The target is a phage tail protein from Clostridia, possibly a single domain of it.

Target sequence: MDGVSNKVIDYSVYVRDNGKATKMGDTTSVTLPSIEMLTDTIKGSGISGEIDVPTLGQIGSMETEIAIRVSNEKYGTLVSANELEYRWVTDVLDPSTGKVSTVSHKAFLKVIPKKHEEGKLESGAAQDGKVTYEVLAYKRIINGNEILNVDKLNGIYAINGVNLLESVSSNL

Starting minibinder: SEEEEEERKFYSTKRESKRIARRLYKKGIISEEALEAILKVLNMLKVEDFPDLKMIFVMLKGLQ

All structures and binding effects here are model predictions, and experiments might show something different.

## Step 1: I38Q and V58I

Together, I38Q and V58I are strongly disfavored by the calculation, which finds no reliable bound arrangement. In the starting binder, I38 on helix 2 rests against target I159, and V58 on helix 3 against target I35. Glutamine puts a polar group on a hydrophobic surface, while isoleucine needs more room than valine. Either could be responsible.

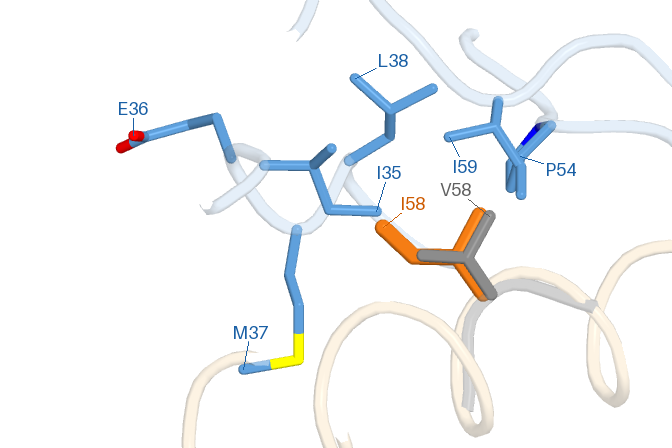
V58I is overlaid on the earlier pose near target I35, M37 and I59, with the old side chain gray, the new one orange and target residues blue. In every panel, a dashed line is a polar contact in that particular model; some don't hold up in repeat predictions, and the text doesn't count them.

## Step 2: L45F, D52G and M59L

With L45F, D52G and M59L, predicted affinity is far lower and the binder's placement becomes uncertain. Glycine removes binder D52's salt bridge to target R140 and hydrogen bond to target Y138, and may loosen helix 3. Branched leucine may also fit target L148, Y157 and I159 less well than flexible methionine.

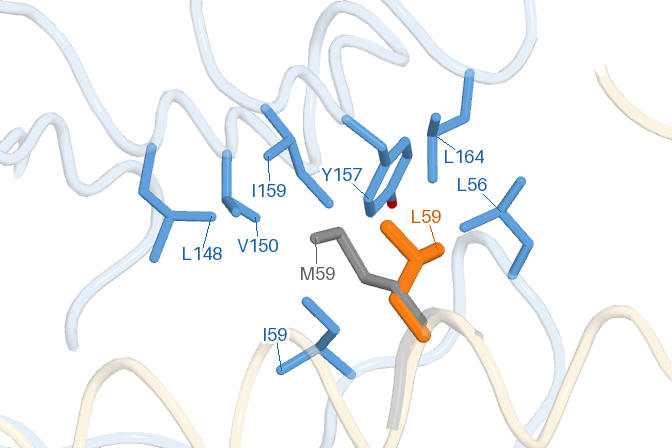
M59L is overlaid on the earlier pose beside target L148, Y157 and I159.

## Step 3: I38L and K61L

The modelled interface deteriorates sharply with I38L and K61L. Binder L38 keeps the contact with target I159 and adds target L164. Position 61 only grazes the target before and after, and binder F57 loses its packing against target M37. These modest shifts do not explain so large a drop.

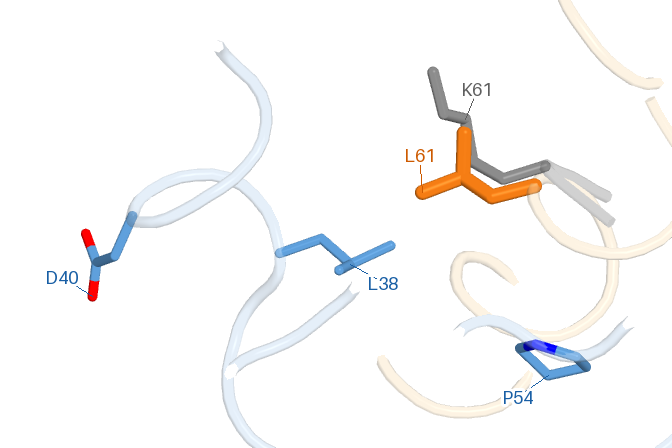
K61L is shown with target L38, D40 and P54.

## Step 4: E33L, K40L and M44E

The combination E33L, K40L and M44E is computed to be highly unfavorable, with no dependable docking. All lie on binder helix 2, where E33 leans on target V162, K40 skims target N160, and M44 covers target I142 and I147. Placing a carboxylate against those isoleucines is a plausible cost, though it is not tested alone.

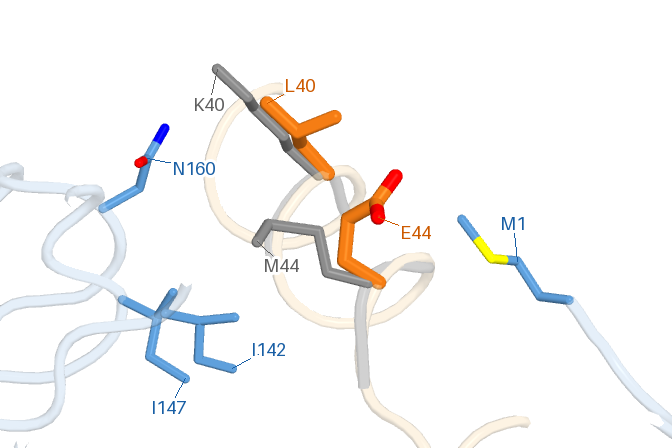
M44E and K40L are overlaid on the earlier pose near target I142, I147 and N160.

## Step 5: V41I, K61R and L63W

Predicted affinity is much lower for V41I, K61R and L63W, and the complex is poorly defined. Binder V41 already sits against target I147, I159 and N160, and binder L63 against target L164. Enlarging either may crowd the interface.

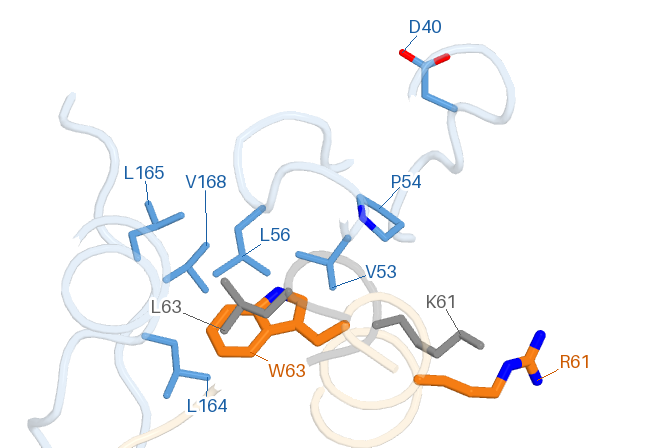
L63W and K61R are shown with target D40, P54, L164 and V168.

## Step 6: V41A and K46R

V41A with K46R is favored by the calculation and becomes the working design. Alanine makes only light contact where valine was packed, while R46, in the binder loop between helices 2 and 3, settles onto target V92, which lysine merely brushed. Binder A37 gains a backbone hydrogen bond to target N160, and binder M44 and D52 pick up target N145 and L148, respectively. The smaller residue at 41 may let helix 2 sit closer, but the substitutions share the credit.

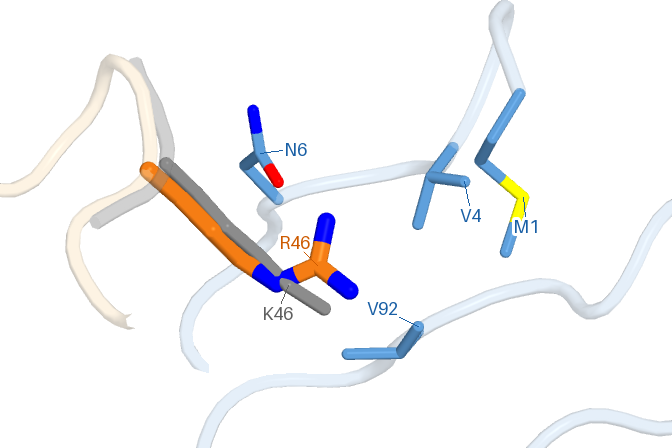
K46R is shown with target M1, V4, N6 and V92.

## Step 7: I29Y, I38M and K54P

I29Y, I38M and K54P prove strongly unfavorable in the calculation, leaving the binding mode unresolved. Binder I29 hydrogen-bonds to target N171 through its backbone, which tyrosine could in principle also do. Methionine reshapes the contact with target I159 and L164. Proline replaces a lysine lying against target M37 and, lacking a backbone NH, could distort helix 3.

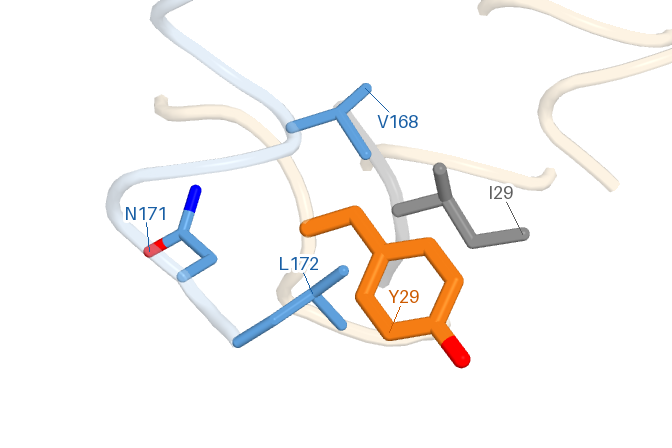
I29Y is shown with target V168, N171 and L172.

## Step 8: L45M and E48D

Although L45M and E48D are conservative, the modelled interface deteriorates greatly. The shorter aspartate still touches target N6 but loses glutamate's hydrogen bond to it. Binder M45 only brushes target I147, and binder M44 loses target N145. The missing bond may contribute, but the contacts give no full explanation.

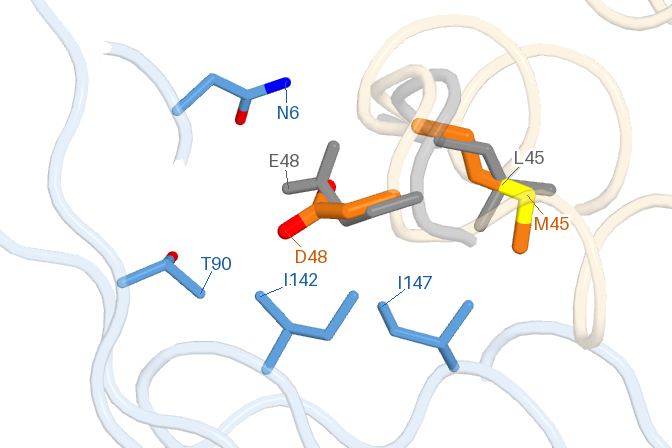
E48D and L45M are shown with target N6, T90, I142 and I147.

## Step 9: P51Y and I56F

The calculation heavily disfavors P51Y with I56F and cannot place the binder with confidence. On helix 3, P51 meets target S34, and I56 lies against target L148 and I159. Both replacements are bulky aromatics, which may not fit where the helix already lies close to the target.

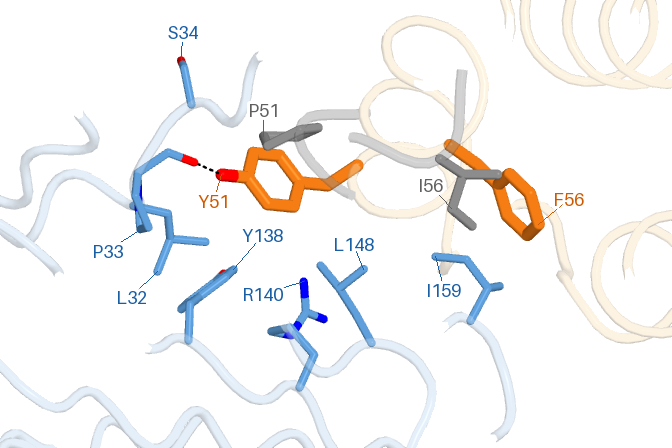
P51Y and I56F are shown with target S34, Y138, L148 and I159.

## Step 10: L45A, R46M and M55Q

L45A, R46M and M55Q give far lower predicted affinity and no trustworthy pose. Binder M55 occupies a hydrophobic patch formed by target I35, M62, Y138 and L148, where glutamine's amide would probably lack hydrogen-bond partners. The loop substitutions also replace the arginine on target V92 and trim a lightly engaged leucine.

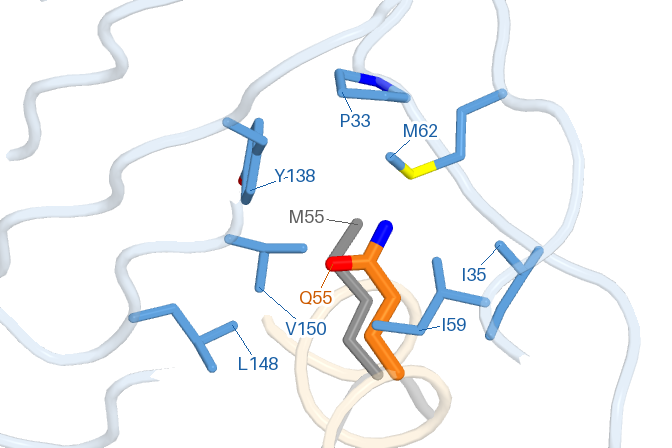
M55Q is overlaid on the earlier pose among target I35, M62, Y138 and L148.

## Step 11: M44V and M55I

The modelled interface improves with M44V and M55I, and both enter the working design. Binder V44 packs against target I142, whereas methionine reached target N145 and I147. Binder I55 retains target I35, Y138 and L148, with less contact to target M62. Unlike the earlier glutamate and glutamine, these residues keep both sites hydrophobic, and having fewer rotatable bonds than methionine, they may lose less freedom on binding.

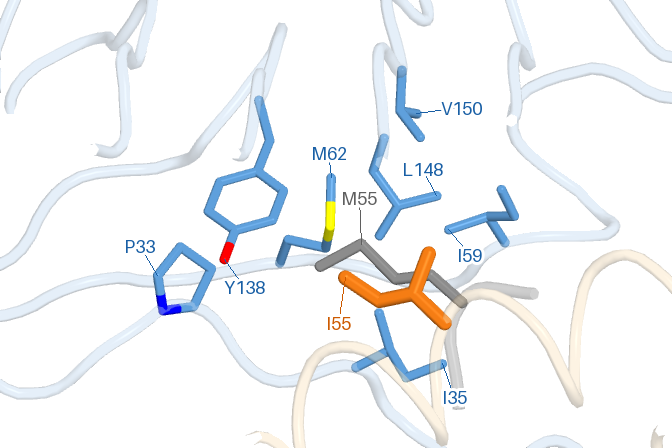
M55I is shown with target I35, M62, Y138 and L148.

## Step 12: A41L, D49T and M59S

Combining A41L, D49T and M59S is computed to be very unfavorable, and no convincing complex emerges. Leucine adds bulk at binder position 41, and threonine gives up D49's salt bridge to target R140. Serine is too small and polar to replace methionine against target I59, Y157, I159 and L164. Any of these could matter.

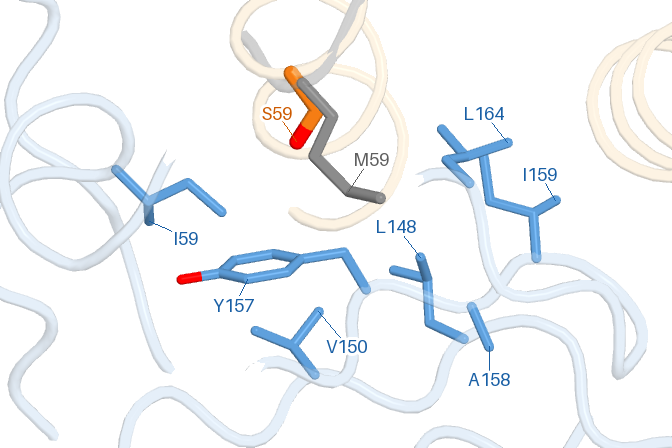
M59S is overlaid on the earlier pose near target I59, Y157, I159 and L164.

## Step 13: K14R and V58T

Predicted affinity is essentially unchanged by K14R and V58T, so neither is kept. Position 14, on binder helix 1, makes no lasting target contact with either side chain. Threonine, similar in shape to valine, holds target I35 and I59 but loses target M37, while binder M59 loses target L164. Position 58 apparently tolerates some polarity.

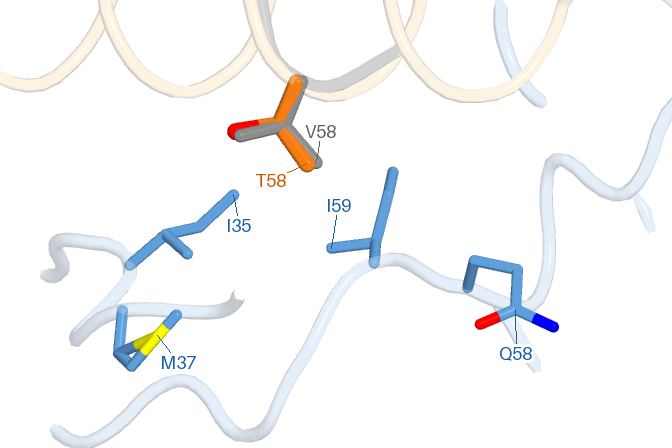
V58T is shown with target I35, M37, Q58 and I59.

## Step 14: I30T, N43R and L63Y

With I30T, N43R and L63Y, the modelled interface deteriorates severely and the pose is in doubt. Binder I30 and N43 have little or no target contact, whereas L63 packs against target L164. As in step 5, an aromatic ring at 63 may be too large, although changes to the binder's own fold remain possible.

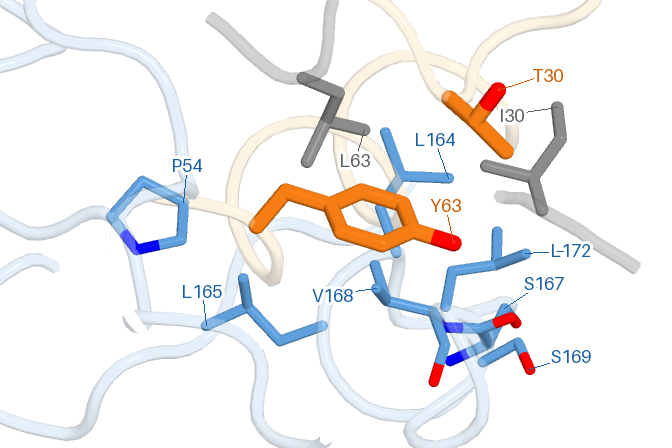
L63Y and I30T are overlaid on the earlier pose near target L164, S167 and V168.

## Step 15: G28L, R46Y and V58M

G28L, R46Y and V58M are strongly disfavored by the calculation, with no settled binding geometry. Binder G28 makes no steady target contact, but its loop may need glycine's flexibility. Tyrosine replaces the arginine on target V92, and methionine lengthens a side chain already against target I35, M37 and I59, possibly overfilling that space.

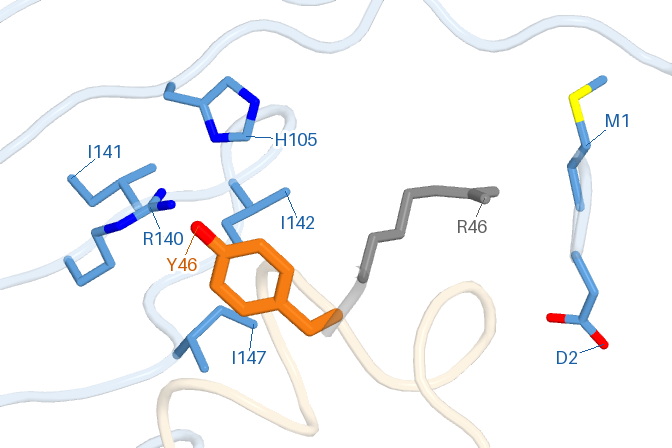
R46Y is overlaid on the earlier pose near target M1, H105 and I142.

## Step 16: E48S, V58A and G62A

Predicted affinity is higher with E48S, V58A and G62A, and all are carried into the working design. Binder S48 hydrogen-bonds to target N6, which E48 by now only grazes. Binder A58 keeps target I35 and I59, and binder A62 lightly touches target P54, T55, L56 and I59, where glycine had no stable contact. Binder M59 trades target L164 for target L56. Alanine favors helices more than valine or glycine does, so a steadier helix 3 may help alongside the hydrogen bond.

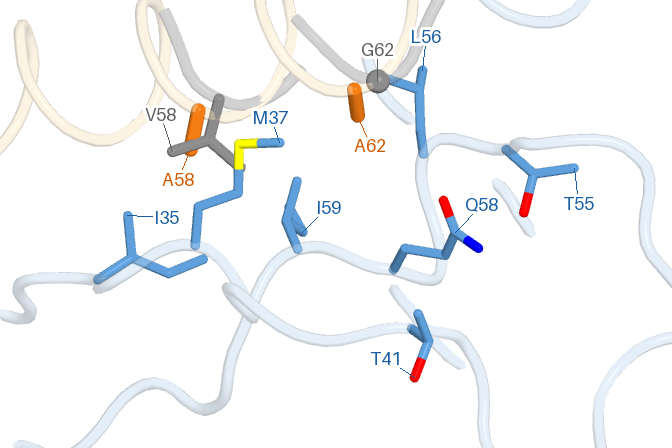
V58A and G62A are shown with target I35, T55, L56 and I59.

## Step 17: S31G and L45F

S31G with L45F is computed to be about neutral and is not adopted. Glycine keeps the backbone hydrogen bond to target S167 but loses serine's side-chain bond. Phenylalanine packs against target I142 and I147, which leucine hardly reached, and binder K40 and M59 gain target N160 and L164, respectively. Gains and losses may cancel. The result also suggests that L45F was not the main problem in step 2.

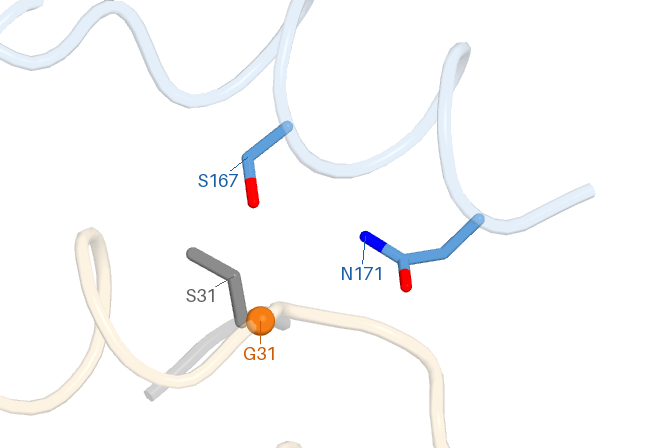
S31G is shown with target S167 and N171.

## The resulting design

The best design is that of step 16, carrying V41A, M44V, K46R, E48S, M55I, V58A and G62A. Its predicted affinity is far higher than the starting binder's, and its interface is modelled with confidence.

Final sequence: SEEEEEERKFYSTKRESKRIARRLYKKGIISEEALEAILKALNVLRVSDFPDLKIIFAMLKALQ

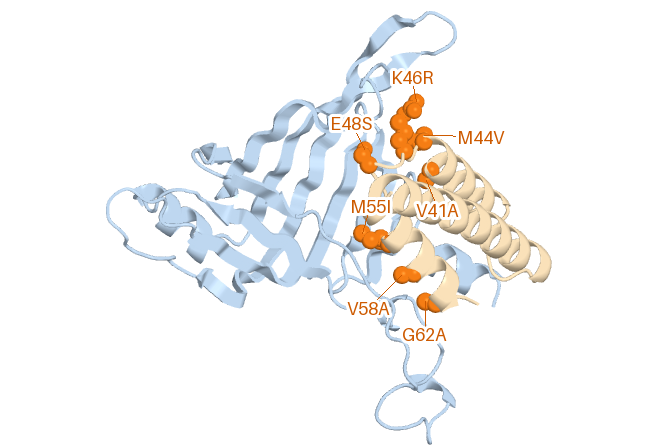
The final complex is shown with the target pale blue, the binder pale orange and the substituted side chains as orange spheres.

## What this target wants

The predictions favor a nonaromatic, hydrophobic face on binder helix 3. I55 covers target I35, M62, Y138 and L148; I56 and M59 meet the strand surface around target I159; and L63 lies against target L56, L164 and V168. On helix 2, I38 covers target I159 and L164, and V44 meets target I142. Small residues are favored at binder positions 41, 58 and 62.

Around this core, the preferred design pairs binder D49 and D52 with target R140, with D52 also bonding to target Y138. Binder S48 bonds to target N6, and binder R46 rests on target V92. Backbone hydrogen bonds from binder I29, S31 and A37 reach target N171, S167 and N160, respectively.

The calculations argue against extra bulk at binder 41 or 58, aromatics at 51, 56 or 63, polar residues at 38, 44, 55 or 59, proline within helix 3, and loss of either aspartate. Because every step combines substitutions, these preferences for individual positions remain inferences.